# Antibody substitutions against a stress-response A/B barrel domain-containing protein

Target, the stress-response A/B barrel domain-containing protein: MVKHIVLWKLKKAQSDNAAGIAASLRSRFKALLGIVDGLTAIDVGVNYNGGEYDLCLVADFTDKKAQEAYQTHPEHLKIKELVHQVICGRTSFDYEYTA

Starting Fv, with heavy (HC) and light (LC) chains each numbered sequentially: VH: EVQLVESGGGLVQPGGSLRLSCAASGFTISLLIMNWVRQAPGKGLEWVGEIDNLPPSITTHYAESVKGRFTISRDDSKNSLYLQMNSLKTEDTAVYYCARLASLYSLPEGQLGAEAPWGQGTTVTVSS VL: DIVMTQTPLSLSVTPGQPASISCKSSQSVLWDGDINFLNWVLQKPGQSPQRLIYEASNRASGVPDRFSGSGSGTDFTLKISRVEAEDVGVYYCMQDPYLSTFGQGTKLEIK

The predicted pose of the binder on its target:
């Protein structure tokens, strides 16, 4: 199993709508379930507890190959284009685990 | 060819209204933040406002000089952007452009119709 | 609002000579430690604006390599290594991580 965690910093122009952006992205990312092979769970949350980043994506995959295929999947790339217009910072963390 | 074409400009009296249109061709605006920019005669470029495409809610932002008077909308099925201008003032006289201004975080400009087209502009004259 | 200040506002250059335009932002446009959200735009006489430089130093498609951008944080420079007649126009810097704002413009003329 693979956990994929991404943190996003919103551009200042969009930072007053973090909740609306998160809801839009959550709906779009959840639509990948059943389309992207090996994607088993995905969610988007708003940071409520301070710090540098505004949004978080958490995704689960069956293995590393599924996570790699997700990165270039056409339906994921459409969402990535939207995200990259509204963010000014990104960091990620991937780890393996046993379910 | 990637193109933005503005239309709907003209002569209008102070207090009047106009609706500008911007039609995109050769690319799709449905996932893009779109902008209106204006240029008064002999002056520099001034940002007017932006509209996103983040359903379930669409967010707009406006320059202080036009808030409450101008409204940006989009019709993605027609690949078009609109600017409704109400309560026009003589200082609104300008060429109006639609444009894609948003920078992309860490993506090549070429991946998102990134020739970043500007339209040819449409002229609005507000005069008695 | 972030104020973008350009110097000079007007520049007259002999063909073949270099030109340099400065842009200062009232707040940093550097994000993530290495990305400057600073664009340069050229408006040639009688034409619509066109993007020259994005992320401070990257040339847009079709822009000649005599154009270069540099700088970070709040201080940015556009350079033209050898000015040609077709480079005449008004140059603007622009930022967009905040609500978008343009510099006042720098008019480049041939001497």

All structures and binding changes here are computed predictions, not laboratory measurements.

## Step 1: HC L32K and LC Y98D

Problem: The variant with HC L32K and LC Y98D is predicted to bind about as well as the starting design. True or false?

Solution: True, so the start remains the reference, the best design so far. HC 32 only grazes target Q85 as either leucine or lysine. LC D98 rests against target K12 as the tyrosine does, suggesting that this contact needs no ring.

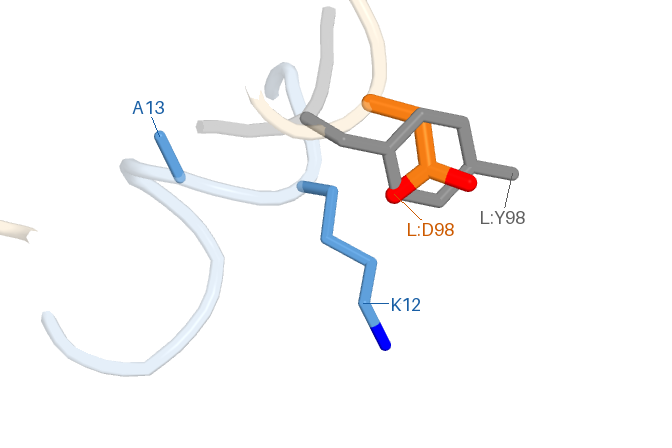
LC Y98D beside target K12 and A13, with the old side chain gray, the new one orange and target residues blue. Only one of the repeated predictions is pictured each time, with dashes for its possible hydrogen bonds; the text follows the consensus of the predictions, so the two can differ.

## Step 2: HC D52F and HC Q111F

Problem: How do HC D52F and HC Q111F look for binding?

Solution: Promising: predicted binding improves, and both enter the reference. HC D52 has no stable partner on the target, whereas phenylalanine lies against L82 and V86 on a target helix. HC 111 makes no lasting contact before or after. Covering a nonpolar patch plausibly helps, but neither substitution is tested alone.

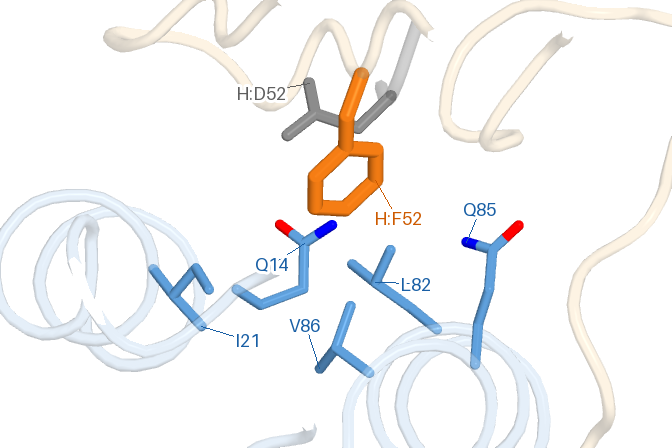
HC D52F with target Q14, I21, L82, Q85 and V86.

## Step 3: LC W31G

Problem: Would LC W31G likely compromise the binder's hold on the target?

Solution: Unlikely; the hold is predicted to tighten, and glycine is carried forward. The tryptophan covers target K9, K12 and C88, while glycine merely brushes C88. However, neighbouring LC D32 gains a salt bridge to target K9 and a hydrogen bond to target Y53. Removing the bulky ring may let the aspartate reach these partners.

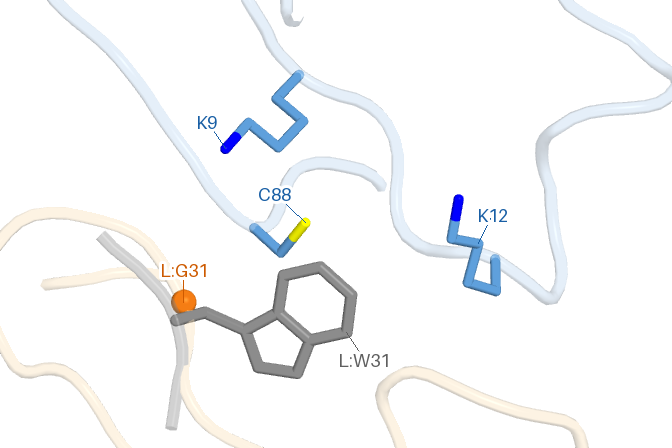
LC W31G with target K9, K12 and C88.

## Step 4: HC L54N

Problem: HC L54N leaves predicted binding about level with the reference. True or false?

Solution: True, and the reference stands. Leucine contacts target I21, S24 and L82; asparagine instead hydrogen-bonds to S24. HC F52 picks up target I21 and HC S57 bonds to target N17, which may offset the lost nonpolar contact.

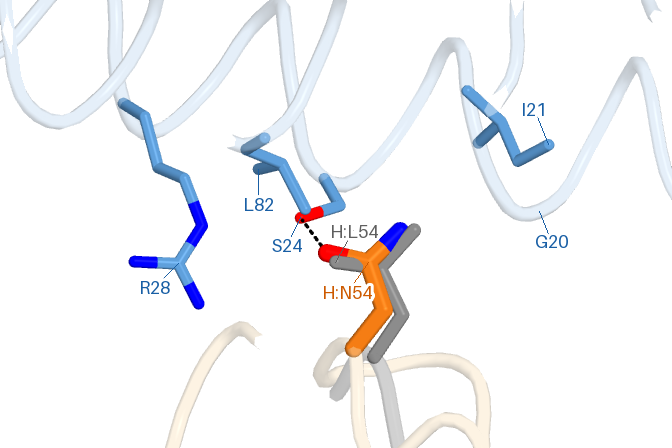
HC L54N with target I21, S24 and L82.

## Step 5: HC L54K and HC S103Q

Problem: What is the binding outlook for HC L54K with HC S103Q?

Solution: Poor; predicted binding deteriorates sharply, and neither is kept. In the reference, HC L54 sits against target I21, S24 and L82, and HC S103 has a backbone hydrogen bond to target K11. The variant cannot be placed reliably, so its contacts offer no explanation. A charge beside nonpolar residues could be costly, but so could the longer glutamine.

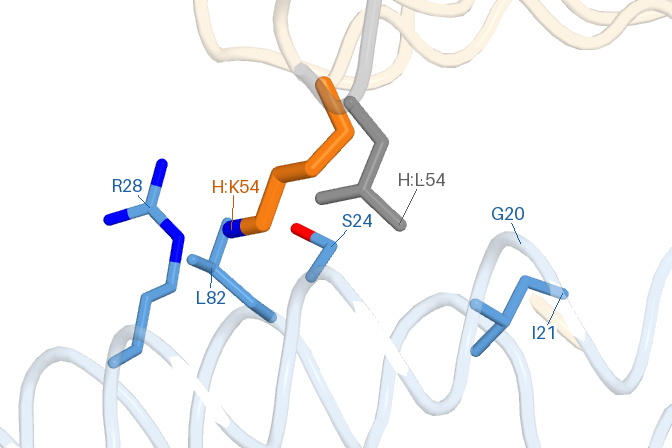
HC L54K with target I21, S24, R28 and L82.

## Step 6: HC Y105S

Problem: Is HC Y105S likely to loosen the binder's grip?

Solution: Yes, the predicted loss is large, so tyrosine stays. This CDR-H3 residue lies across target I87, C88, G89 and R90, with backbone hydrogen bonding to target H84. Serine offers only a hydrogen bond to H84, and the salt bridge from HC R100 to target E81 also disappears. The ring probably seats the whole loop.

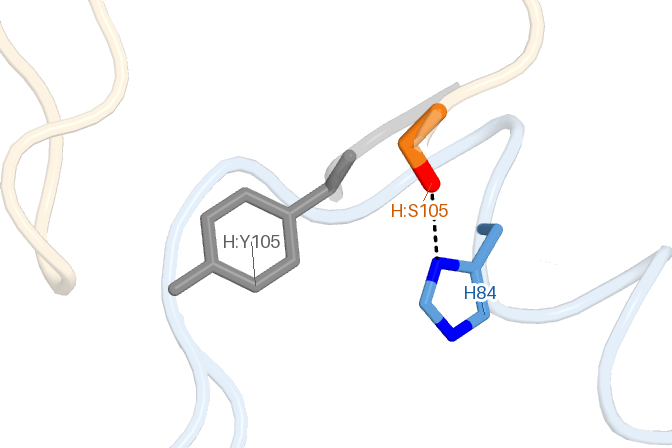
HC Y105S near target H84, with the old binder laid onto the new pose.

## Step 7: HC S103T

Problem: The HC S103T variant and the reference are expected to bind about equally. True or false?

Solution: True, and serine is retained. Either residue makes the backbone hydrogen bond to target K11, so threonine's extra methyl group appears to fit without adding anything.

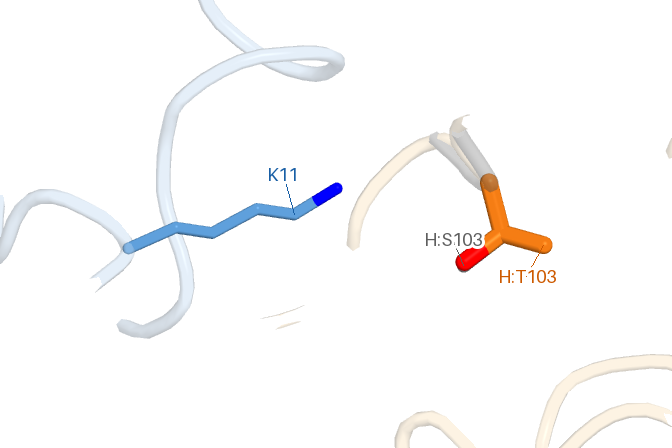
HC S103T beside target K11.

## Step 8: HC A102E and LC F37W

Problem: How does binding look with HC A102E and LC F37W?

Solution: Poor; computed binding falls steeply, and the pair is dropped. LC F37 touches target K11 and C88, but tryptophan keeps only C88. HC 102 skims target K11 and Q85 either way. Elsewhere, HC R100 loses its salt bridge to target E81, and HC F111 and L112 leave target L77. Added bulk or charge may displace CDR-H3, and either substitution could be responsible.

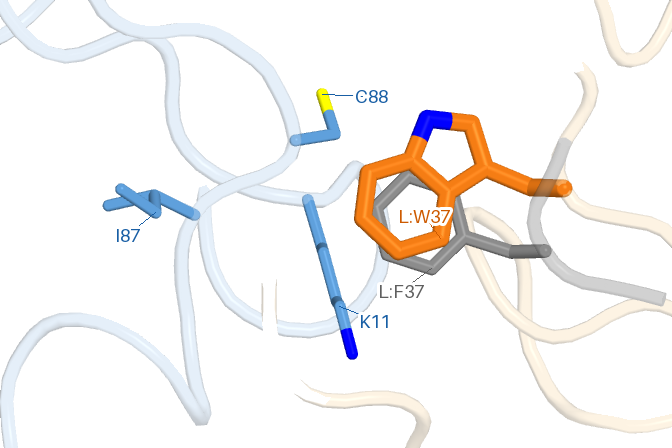
LC F37W with target K11, I87 and C88.

## Step 9: HC L32K and LC P97L

Problem: Would HC L32K with LC P97L likely weaken the hold?

Solution: Unlikely; the modelled hold strengthens, and both join the reference. LC L97 preserves proline's backbone hydrogen bonds with target K12 and A13 while also nestling against target K11, K12 and C88. HC 32 still scarcely reaches target Q85. Leucine suits the nonpolar stems of lysines, a plausible explanation, although its effect is not isolated.

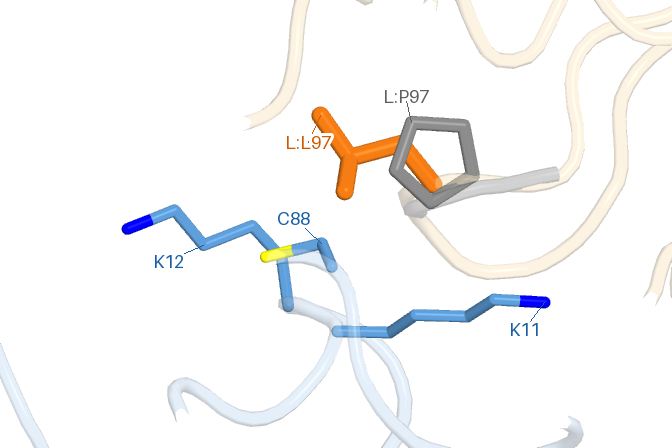
LC P97L with target K11, K12 and C88.

## Step 10: HC I33D and LC D32Y

Problem: Predicted binding stays about the same with HC I33D and LC D32Y. True or false?

Solution: False; it is predicted to be far worse, and the reference stands. HC D33 keeps the backbone hydrogen bond to target Q85 but loses isoleucine's packing there. LC Y32 spreads over target K9, E52, Y53 and G89 at the cost of the K9 salt bridge. The bridge from LC D96 to target K11 also goes. Broader contact apparently cannot repay these combined losses.

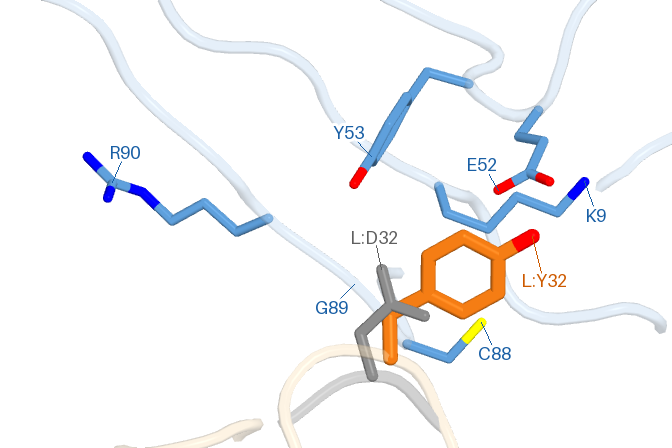
LC D32Y with target K9, E52, Y53 and G89.

## Step 11: HC Y105F and HC A114V

Problem: How do HC Y105F and HC A114V look for binding?

Solution: Unremarkable, with predicted binding about unchanged and neither adopted. Phenylalanine reproduces tyrosine's backbone bonds to target H84 and its contact with I87, C88 and G89, suggesting that the ring is enough. HC 114 remains at the fringe of target E81.

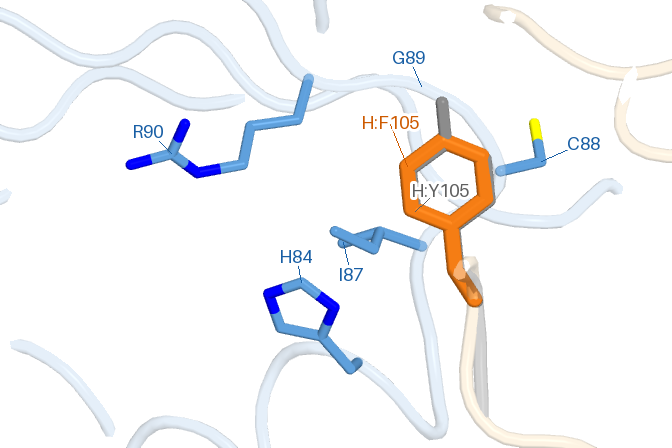
HC Y105F with target H84, I87, C88 and G89.

## Step 12: LC A60S

Problem: Would LC A60S likely compromise the hold?

Solution: Unlikely; the predicted hold is much the same, and alanine stays. Neither residue at this CDR-L2 position engages the target steadily, so the new hydroxyl seems to have nothing to contribute.

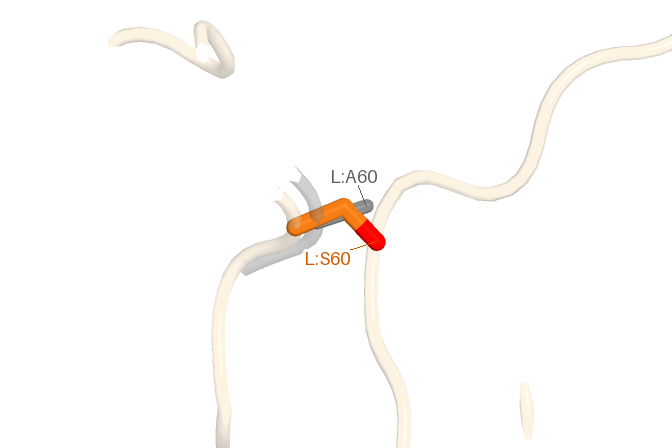
LC A60S, with no target residue close enough to be drawn.

## Step 13: HC L31Y and HC R100L

Problem: A variant with HC L31Y and HC R100L roughly matches the reference in computed binding. True or false?

Solution: True, so neither is carried forward. HC Y31 keeps leucine's contacts with target R28 and Q85 and adds L82. HC 100 loses its faint touch on target Q85, while HC K32 gains a salt bridge to target E81. These changes may be minor or may cancel out.

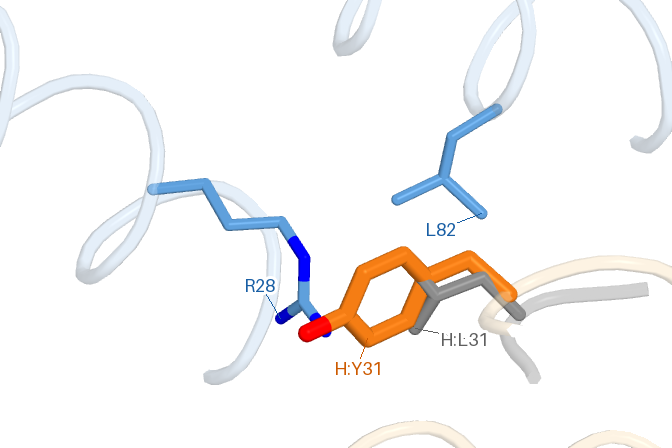
HC L31Y with target R28 and L82.

## Step 14: HC Y105T and HC F111Y

Problem: What is the binding outlook for HC Y105T with HC F111Y?

Solution: Poor; predicted binding declines, and both are discarded. HC T105 retains the backbone bonds to target H84 and bonds to the target I87 backbone, but the ring's packing across I87, C88 and G89 is gone. HC F111 lies along target L77, K80 and E81 in the current reference, whereas tyrosine finds no stable contact. Either loss could explain the decline.

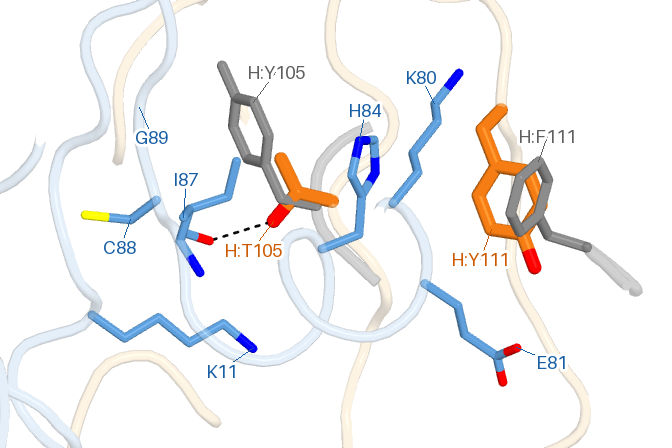
HC Y105T and HC F111Y with target K80, E81, H84, I87, C88 and G89.

## Step 15: HC Y105F

Problem: Would HC Y105F alone likely loosen the grip?

Solution: Unlikely; the grip is expected to stay about the same, and the reference keeps tyrosine. Contacts with target H84, I87, C88 and G89 persist, as in step 11, indicating that the hydroxyl is dispensable.

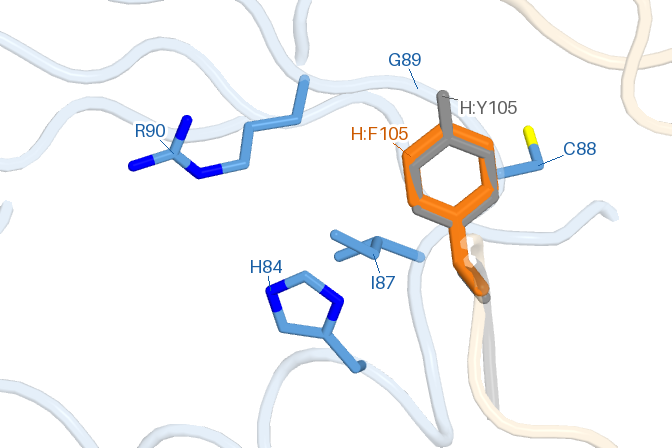
HC Y105F beside target H84, I87, C88, G89 and R90.

## Step 16: HC I33L and HC S103V

Problem: With HC I33L and HC S103V, predicted binding about equals that of the reference. True or false?

Solution: False; the variant is predicted to bind worse and is set aside. HC L33 holds the backbone bond to target Q85 but lacks isoleucine's packing. HC V103 loses serine's backbone bond to target K11, only grazing K11 and H84. Altered branching at HC 33 or the missing hydroxyl at HC 103 may matter; this pair cannot separate them.

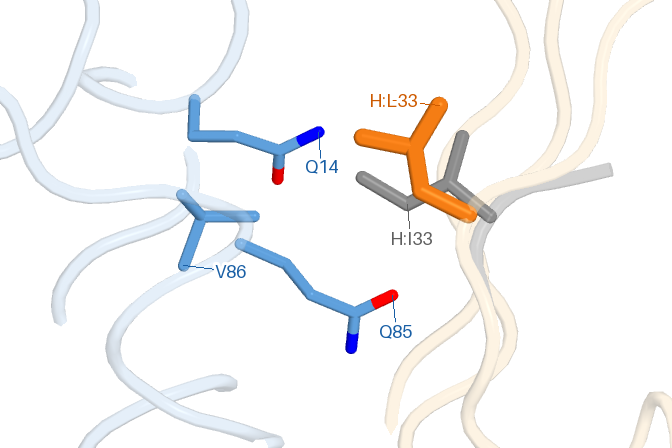
HC I33L with target Q14, Q85 and V86.

## The design with HC L32K, D52F and Q111F, and LC W31G and P97L

The reference set in step 9 is the best overall, and is predicted to bind far better than the start.

Final sequence: VH: EVQLVESGGGLVQPGGSLRLSCAASGFTISLKIMNWVRQAPGKGLEWVGEIFNLPPSITTHYAESVKGRFTISRDDSKNSLYLQMNSLKTEDTAVYYCARLASLYSLPEGFLGAEAPWGQGTTVTVSS VL: DIVMTQTPLSLSVTPGQPASISCKSSQSVLGDGDINFLNWVLQKPGQSPQRLIYEASNRASGVPDRFSGSGSGTDFTLKISRVEAEDVGVYYCMQDLYLSTFGQGTKLEIK

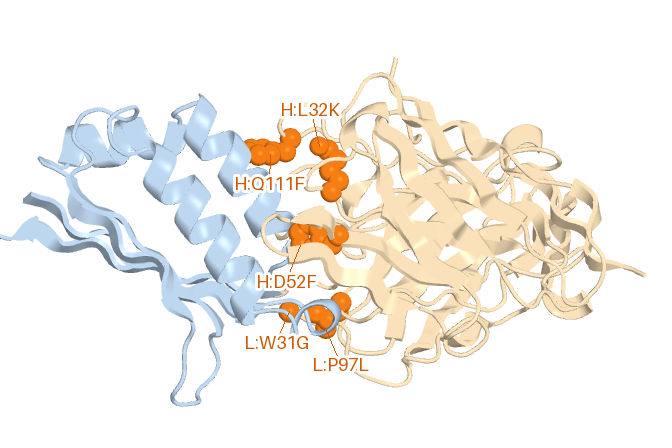
The final complex, with the target pale blue, the binder pale orange and side chains that differ from the start as orange spheres.

## What this target wants from a binder

On the heavy chain, the predictions favor tyrosine or phenylalanine at HC 105, covering target I87 to G89. They also favor designs with HC F52 against target L82 and V86, HC I33 against target Q85, and HC F111 along target L77 to E81. Serine or threonine suits HC 103, and leucine or asparagine suits HC 54.

On the light chain, they prefer glycine to tryptophan at LC 31. The favored design pairs acidic LC D32 and D96 with target K9 and K11, and sets nonpolar LC F37 and L97 against target K11 and C88.

The clearest thing to avoid is a small polar residue at HC 105. New charges at HC 33, 54 or 102, and bulkier residues at LC 32 or 37, accompany large predicted losses. HC I33L, S103Q, S103V and F111Y also warrant caution, although all of these additional warnings come from paired substitutions.